Designing an antibody against a reactive intermediate/imine deaminase

The target is a reactive intermediate/imine deaminase from Burkholderiaceae: MFPIERFNTTEKLSKAVASGSFIFVSGQVPDNAAASAYDQTLEAMHKVGKYLEVAGGNSSSMLLAVLFVKDLENLEEINRAWGDWLPAGVAPARACVQATPASSQFALQVFAVGQKAIMTGDAAASD

The starting antibody Fv, numbered sequentially along each chain, is: VH: EVQLVESGAEVKKPGSSVKVSCKASGGTFSNYYISWVRQAPGQGLEWMGRINFESGETRYAQKFQGRVTITADESTSTAYMELSSLRSEDTAVYYCARENASGPGSPFFYWGQGTTVTVSS VL: QSALTQPASVSGSLGQSVTISCTGTSSEVGRYFYASWYQQHPGKAPNLMIYDDVRLSGVSNRFSGSKSGNTASLTISGLQAEDEADYYCSSLLKNGNNVFGGGTKLTVL

Structure prediction before any mutation:
């Protein structure tokens, strides 16, 4: 049984939970609801990346993302920000669905699962 | 677990150069940035520059532009910082530090133990 | 002279709370001001405590990070003797450089 690490835990949720190699990032919303859908997406993805990094992963080790998009006419802007944020060649399994986040002022919410970066005895450690 | 081990302390004359090494273990350097940060006695932390290990792309703080050269050897998982035209003000502890992210802007999750460089005339 | 301004020192008594500020100028910080906080005890390397508002694994929940506009804050509640250290904020600037604040010496009385 792997130990469970929890990050920024409140009475009803943790912002991130890690066990074994897996990292679960709770639904992240932007900070500035007045920003464009592009900027709101970058804000949300930065938060996802932040929790992945603190838990030992990064944007290149994301396995799953679910984007809950309030207004589908923003989807092209959202996808552009997503592509600008994501490193080449490492896209996760992604679902993108229309839904109104519980914090309904925001253009989207992102739920993500990642894994810790594979940290093995690399070639340098074997010198 | 990522570990960063720096080369030993150095005593240098004004006008010379120093090259400090930083060997990483417990992870890969692919798609990572290594930064160099110095701290003079009794002073704060000062970011000097960084290198992307895979691409070799560097960025230097303006204060050090022209005097600092940061390089990396991916095959040995070692980064290097060379500071030329040394002055007494360059007396400091020099740290290497590593981000977890593949891009700049994430914090430094891992730090070397520090290399003391003393510049005395 | 850093783009990030911290008070030179703060103090508090055992069991109290203190807040350390880190302010960037609007011309130098980007639209996304994400500060990180490091603790440094004498003779030791800095240790990352907080990334924006997220505590690293093993960091006590007495430490919290927050921000408003271009000001980030580190709050330490329930002060203990071991909290006495230097604290630095850092961030990425618009120009792509990392930068550290000038540092804050915390004295526990």
């Amino acid at each position: 049984m792997f130990p469970i690490e929890r990050f920024n835990t409140t009475e009803k949720l943790s912002k991130a939970v890690a066990s074994g190699s897996f990292i679960f990032v709770s639904g992240q919303v932007p900070d500035n609801a007045a920003a464009s859908a592009y900027d709101q997406t970058l804000e949300a993805m930065h938060k996802v990346g932040k929790y992945l990094e603190v838990a030992g992963g990064n944007s290149s080790s994301m396995l799953l993302a679910v984007l809950f998009v309030k207004d589908l006419e923003n989807l092209e802007e959202i996808n552009r920000a997503w592509g600008d944020w994501l490193p080449a060649g490492v896209a996760p399994a992604r679902a993108c669905v229309q839904a109104t986040p519980a914090s309904s002022q925001f253009a989207l919410q992102v739920f993500a699962v990642g894994q810790k970066a594979i940290m093995t005895g690399d070639a340098a450690a074997s010198d | 677990e990522v570990q960063l081990v720096e080369s030993g302390a150095e005593v240098k004359k004004p006008g010379s150069s120093v090259k400090v090494s930083c060997k990483a273990s417990g992870g890969t350097f692919s798609n990572y940035y290594i930064s160099w940060v110095r701290q003079a006695p009794g002073q704060g932390l000062e970011w000097m520059g960084r290198i992307n290990f895979e691409s070799g792309e560097t960025r230097y703080a303006q204060k050090f532009q022209g005097r600092v050269t940061i390089t990396a050897d991916e095959s040995t998982s070692t980064a290097y910082m060379e500071l030329s035209s040394l002055r007494s003000e360059d007396t400091a502890v020099y740290y290497c530090a590593r981000e977890n992210a593949s891009g700049p802007g994430s914090p430094f999750f891992y730090w070397g133990q520090g290399t003391t460089v003393t510049v005395s005339s | 002279q850093s783009a990030l301004t911290q008070p030179a020192s703060v103090s508090g008594s055992l069991g109290q709370s203190v807040t350390i500020s880190c302010t960037g100028t609007s011309s130098e910080v980007g639209r996304y001001f994400y500060a990180s906080w490091y603790q440094q005890h004498p003779g030791k390397a800095p240790n990352l405590m907080i990334y924006d508002d997220v505590r690293l694994s093993g960091v006590s929940n007495r430490f919290s990070g927050s921000k408003s506009g271009n000001t980030a804050s580190l709050t330490i509640s329930g002060l203990q003797a071991e909290d006495e250290a230097d604290y630095y904020c850092s961030s990425l600037l618009k120009n792509g450089n990392n930068v550290f604040g000038g540092g804050t010496k915390l004295t526990v009385l």

All structures and effects of sequence changes here come from computer predictions, not measurements.

1. After heavy-chain Asn100Val and light-chain Asp53Ile, how well is this antibody predicted to bind? Probably far less well than before, so the starting design remains the baseline. Asn100, in CDR-H3, hydrogen-bonds to the backbone of target Glu53 and, through its own backbone, to target Asn58. Asp53, in CDR-L2, forms a salt bridge with target Lys50 and a backbone hydrogen bond to target Asn8. Hydrophobic replacements cannot supply those side-chain bonds, which may be why the variant has no reliable placement on the target. Neither change can be blamed alone.

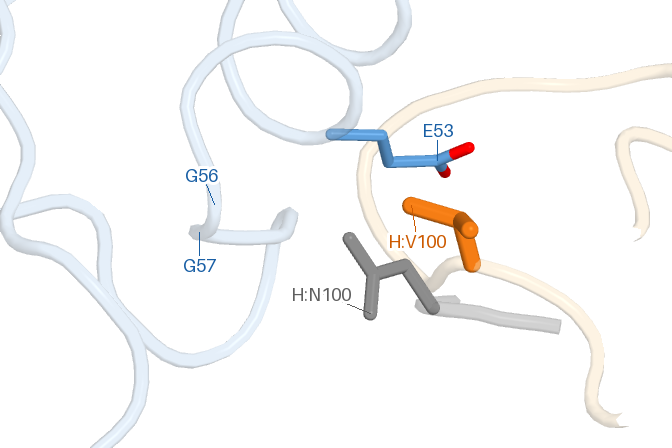
Heavy-chain Asn100Val is laid onto the baseline's pose, with the old side chain gray, the new one orange, and target Glu53, Gly56 and Gly57 blue. Dashes in these pictures mark polar contacts in a single prediction; the text counts only contacts that most of the models share.

2. What does light-chain Asp53Glu do to target engagement? Much weaker engagement is predicted, and the baseline stays. Glutamate keeps the charge that pairs with target Lys50, yet no dependable complex emerges. Its extra methylene group may make it hard to satisfy both that salt bridge and the backbone bond to target Asn8.

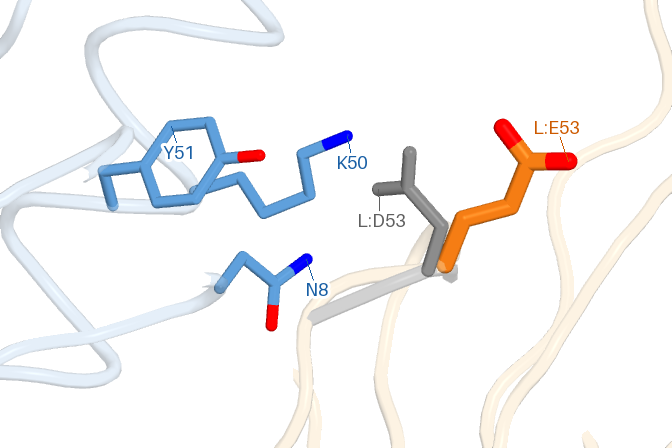
Light-chain Asp53Glu is overlaid on the baseline's pose near target Asn8, Lys50 and Tyr51.

3. True or false: relative to the baseline, heavy-chain Phe53Arg is expected to favor binding? True, and it joins the baseline. Neither side chain at this CDR-H2 position keeps a steady hold on the target. The antibody shifts, and heavy-chain Ser102 gains a hydrogen bond to target Ser60. Meanwhile, light-chain Arg55 loses its backbone bond to target Asn8, and light-chain Ser57 leaves target Phe7. The benefit appears indirect, and these contacts do not clearly explain it.

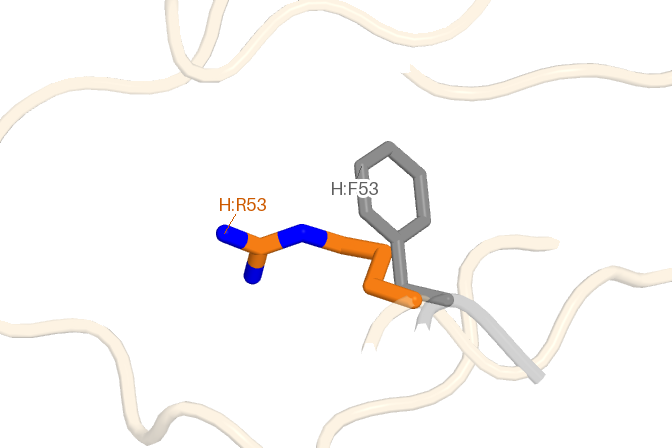
Heavy-chain Phe53Arg is shown with no target residue close enough to draw.

4. With heavy-chain Asn100Tyr and Ala101His, how well is the antibody predicted to bind? Probably far less well, so both changes are dropped. In the baseline, Asn100 hydrogen-bonds to target Glu53 and Asn58, which Ala101 only grazes. The variant cannot be placed with confidence. Two rings may crowd this part of CDR-H3, though their separate effects are unknown.

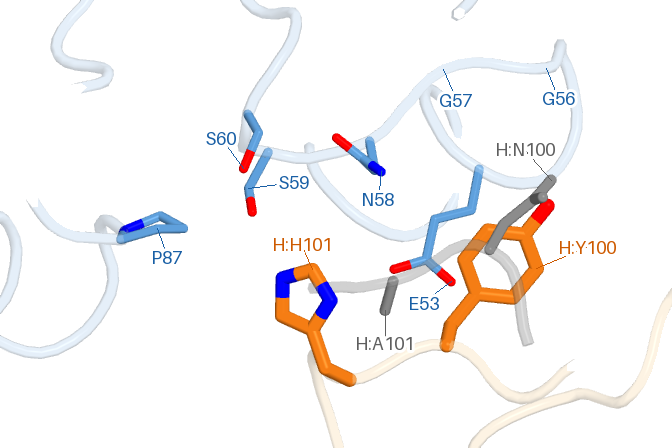
Heavy-chain Asn100Tyr and Ala101His are laid onto the baseline's pose near target Glu53, Asn58 and Ser60.

5. What consequence would you predict for engagement from heavy-chain Gly27Ser? Probably little change, and the baseline keeps glycine. Gly27, in CDR-H1, only brushes target Met119, whereas serine rests against it and hydrogen-bonds to the backbone of target Ala117. As the pose shifts, heavy-chain Phe29 meets target Ser61, but heavy-chain Ser102 loses its bond to target Ser60. The gains and the loss may cancel.

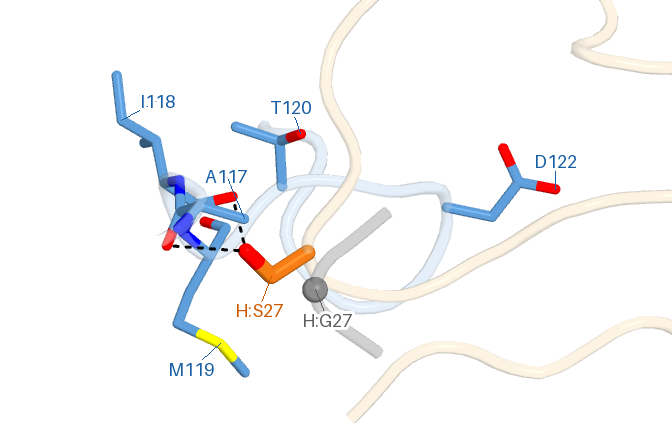
Heavy-chain Gly27Ser appears beside target Ala117, Ile118 and Met119.

6. True or false: heavy-chain Gly27Phe with Thr28Met would favor binding? False; the pair is predicted to disfavor it and is set aside. Despite its bulk, phenylalanine only skims target Met119, as glycine does. Met28 trades threonine's faint contact with target Ile118 and Met119 for packing against target Thr120. The antibody shifts, restoring the bond from light-chain Arg55 to target Asn8 but breaking those from heavy-chain Asn100 to target Asn58 and heavy-chain Ser102 to target Ser60. Those losses may outweigh the gains.

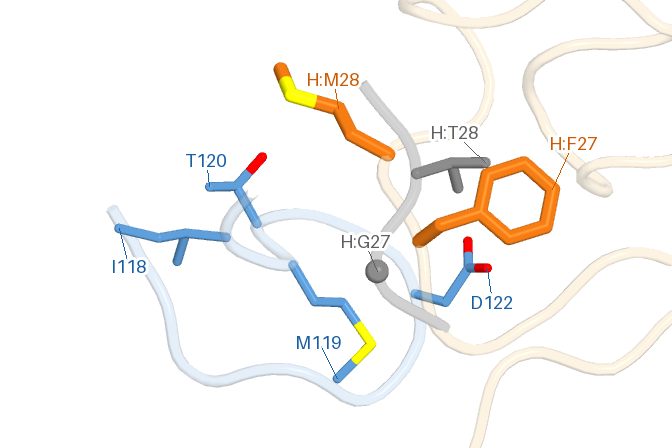
Heavy-chain Gly27Phe and Thr28Met appear with target Ile118, Met119, Thr120 and Asp122.

7. After heavy-chain Gly27Ser and light-chain Ser57Tyr, how well is the antibody predicted to bind? Probably better than before, and both changes enter the baseline. In CDR-L2, Ser57's hydrogen bond to target Glu5 gives way to tyrosine packing against Glu5 and Phe7 on a target strand. Ser27 here merely brushes target Ile118. The pose moves, and light-chain Arg55 regains its bond to target Asn8, while heavy-chain Ser102 and light-chain Tyr32 and Tyr51 lose contacts with target Ser60, Asp39 and His46, respectively. Since Gly27Ser alone makes little difference, the tyrosine's broad ring likely supplies the benefit.

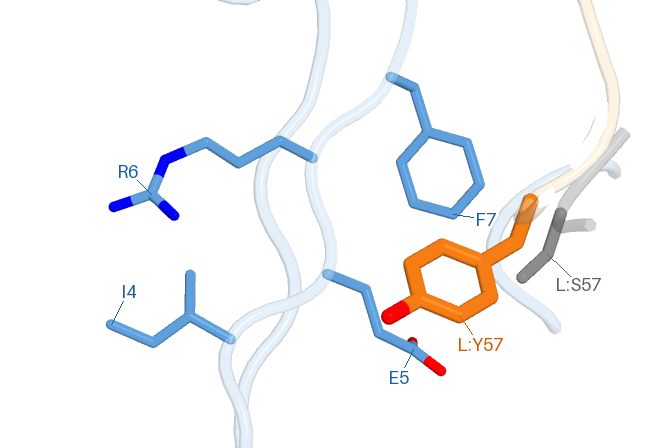
Light-chain Ser57Tyr appears with target Ile4, Glu5, Arg6 and Phe7.

8. What is the predicted consequence of light-chain Glu28Asp for engagement? Probably no change, so the baseline stands. Neither acid at this CDR-L1 position makes lasting contact with the target, so shortening the side chain presumably disturbs little.

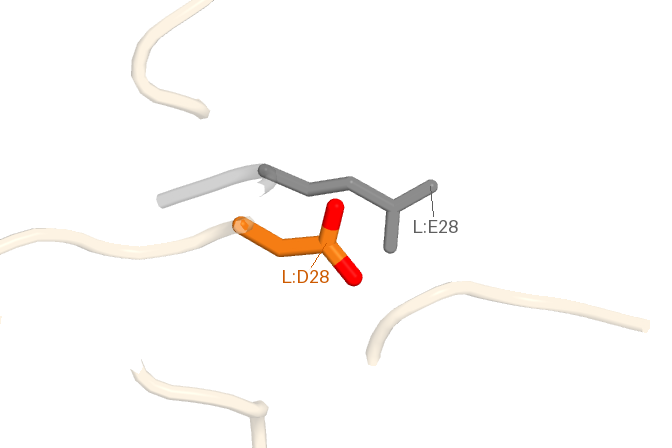
Light-chain Glu28Asp is shown without target residues, none being near enough to draw.

9. True or false: light-chain Val54Asn would favor binding over the baseline? False; it is predicted to disfavor binding strongly, and valine stays. This CDR-L2 residue nestles against Lys50, Tyr51 and Val54 of a target helix. With asparagine, no trustworthy pose is found. Although similar in size, an amide needs hydrogen-bond partners, which this largely nonpolar contact probably fails to offer.

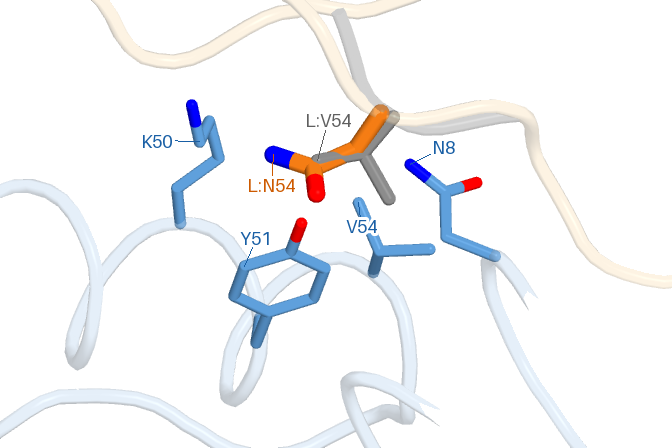
Light-chain Val54Asn is overlaid on the baseline's pose near target Asn8, Lys50, Tyr51 and Val54.

10. With light-chain Leu56Arg, how well is the antibody expected to bind? Probably far less well, and the baseline is unchanged. Leu56, also in CDR-L2, lies against target Val54, while the arginine variant has no convincing placement. A long, charged side chain seems a poor partner for that hydrophobic spot.

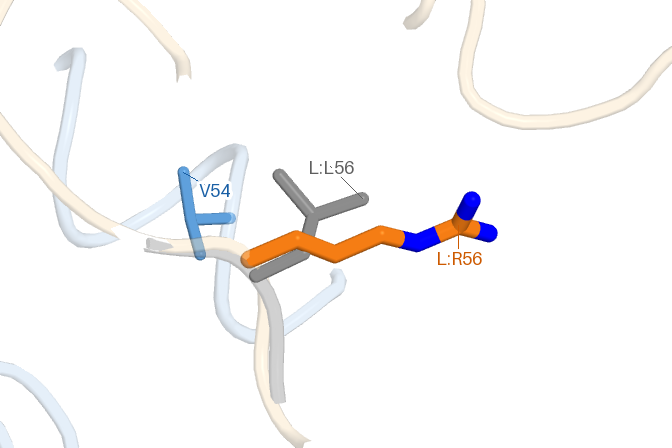
Light-chain Leu56Arg is laid onto the baseline's pose beside target Val54.

11. How would heavy-chain Asn100Pro with light-chain Tyr34His affect engagement? The prediction is much weaker engagement, so neither is kept. In the baseline, Asn100 bonds to the backbone of target Glu53, and Tyr34, in CDR-L1, leans on target His46. The variant's pose is too uncertain to read. Proline cannot donate a hydrogen bond and restricts the backbone, while histidine offers a smaller ring, so either could contribute.

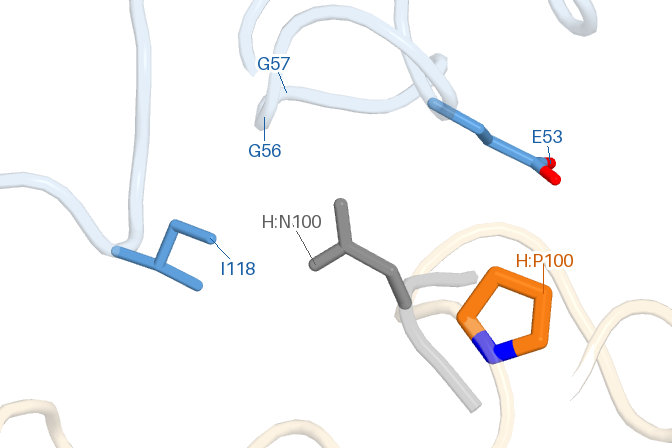
Heavy-chain Asn100Pro is overlaid on the baseline's pose near target Glu53, Gly56, Gly57 and Ile118.

12. True or false: light-chain Tyr34His alone would favor binding? False; it is predicted to disfavor binding, and tyrosine stays. Histidine still lies against target His46 and even adds a hydrogen bond to it, so the contacts do not explain the decline. The loss is smaller than in trial 11, suggesting that the proline there does additional harm.

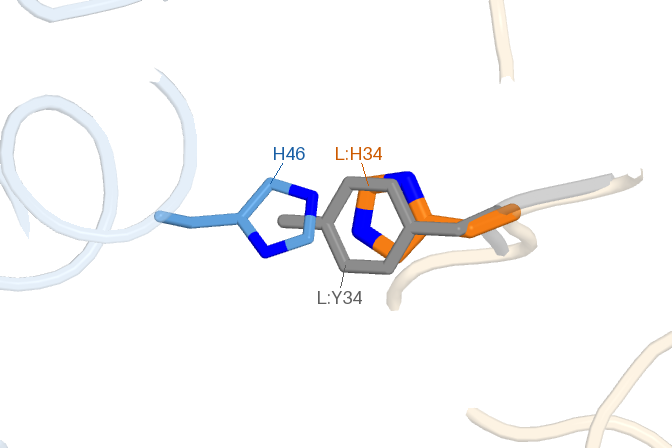
Light-chain Tyr34His appears beside target His46.

13. After heavy-chain Gly103Lys, how well is the antibody predicted to bind? Probably better, and lysine joins the baseline. Glycine at this CDR-H3 position has no consistent target contact, while lysine just reaches target Trp85. So light a touch hardly explains the gain, though replacing glycine might also steady the loop.

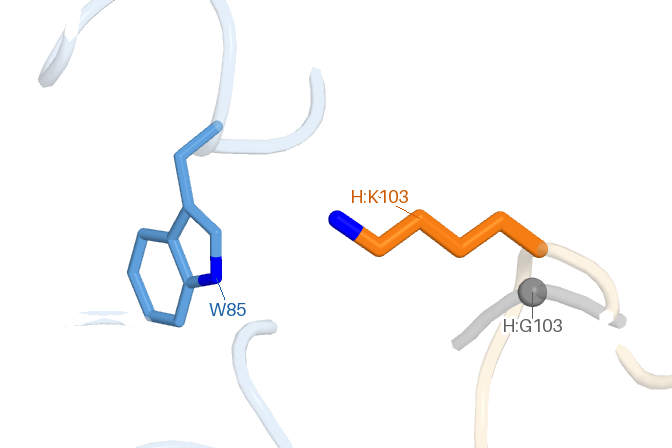
Heavy-chain Gly103Lys appears with target Trp85.

14. What would you predict for engagement after light-chain Tyr51Gln? Probably much weaker engagement, so the baseline holds. This framework tyrosine lies across target Lys50, Glu53 and Val54. The glutamine variant yields no reliable complex, plausibly because a flexible amide cannot replace a flat ring against the helix.

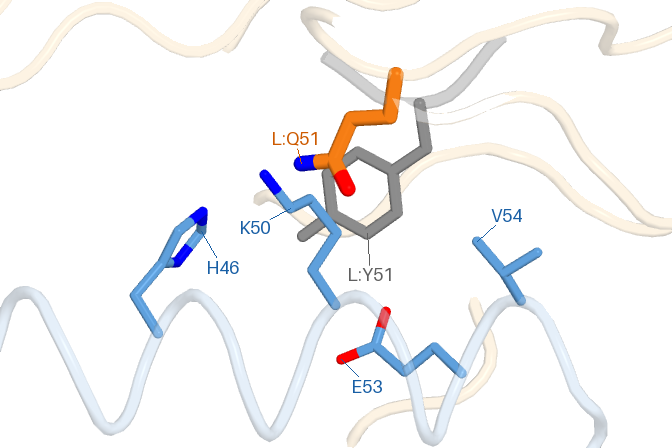
Light-chain Tyr51Gln is laid onto the baseline's pose near target His46, Lys50, Glu53 and Val54.

15. True or false: heavy-chain Ala101Ser would favor binding? False; predicted binding is about the same, and alanine stays. Both small CDR-H3 side chains only graze target Glu53 and Asn58, so the hydroxyl seems to add little. Heavy-chain Phe29 gains contact with target Gly57, without evident benefit.

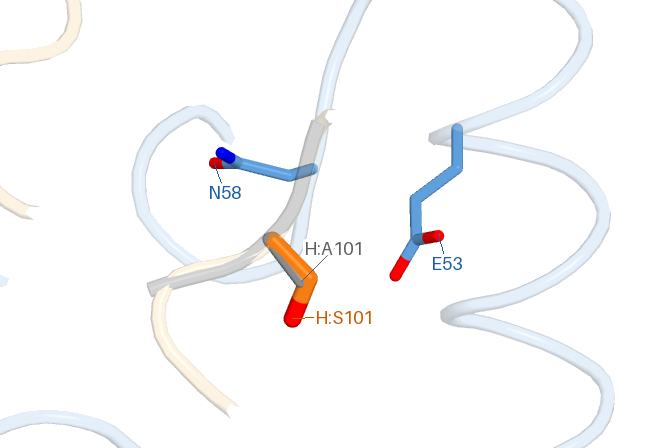
Heavy-chain Ala101Ser appears with target Glu53 and Asn58.

The best design carries heavy-chain Gly27Ser, Phe53Arg and Gly103Lys with light-chain Ser57Tyr, and is predicted to bind far better than the start: VH: EVQLVESGAEVKKPGSSVKVSCKASGSTFSNYYISWVRQAPGQGLEWMGRINRESGETRYAQKFQGRVTITADESTSTAYMELSSLRSEDTAVYYCARENASKPGSPFFYWGQGTTVTVSS VL: QSALTQPASVSGSLGQSVTISCTGTSSEVGRYFYASWYQQHPGKAPNLMIYDDVRLYGVSNRFSGSKSGNTASLTISGLQAEDEADYYCSSLLKNGNNVFGGGTKLTVL

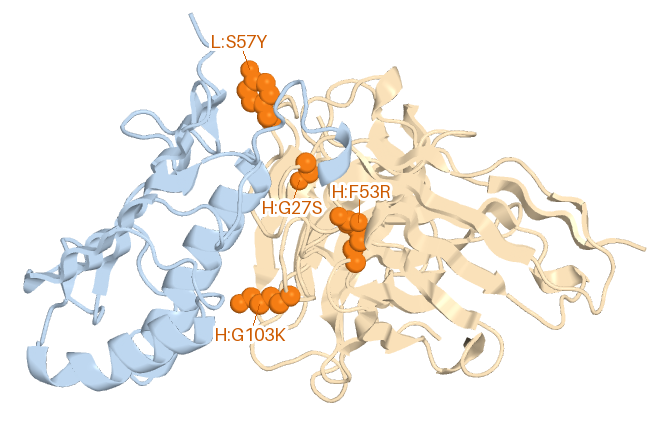
The final complex shows the target in pale blue and the antibody in pale orange, with side chains that differ from the start as orange spheres.

The predictions favor a binder that covers the target helix bearing Lys50, Glu53 and Val54 with aromatic and hydrophobic side chains. Light-chain Tyr51, Val54 and Leu56 do this, alongside the untested heavy-chain Phe109. Light-chain Asp52 and Asp53 pair with target Lys50, and at position 53 even glutamate is no substitute. Tyrosine is favored at light-chain position 34, against target His46, and apparently at 57, against target Glu5 and Phe7.

On the heavy chain, the predictions favor Arg53 and Lys103 for unclear reasons. They also favor keeping the hydrogen-bonding Asn100, although its replacements all come paired with other changes. They argue against bulky pairs at heavy-chain positions 27 and 28 or 100 and 101, and against amides or charges in place of the light-chain side chains that form the hydrophobic contact with target Val54.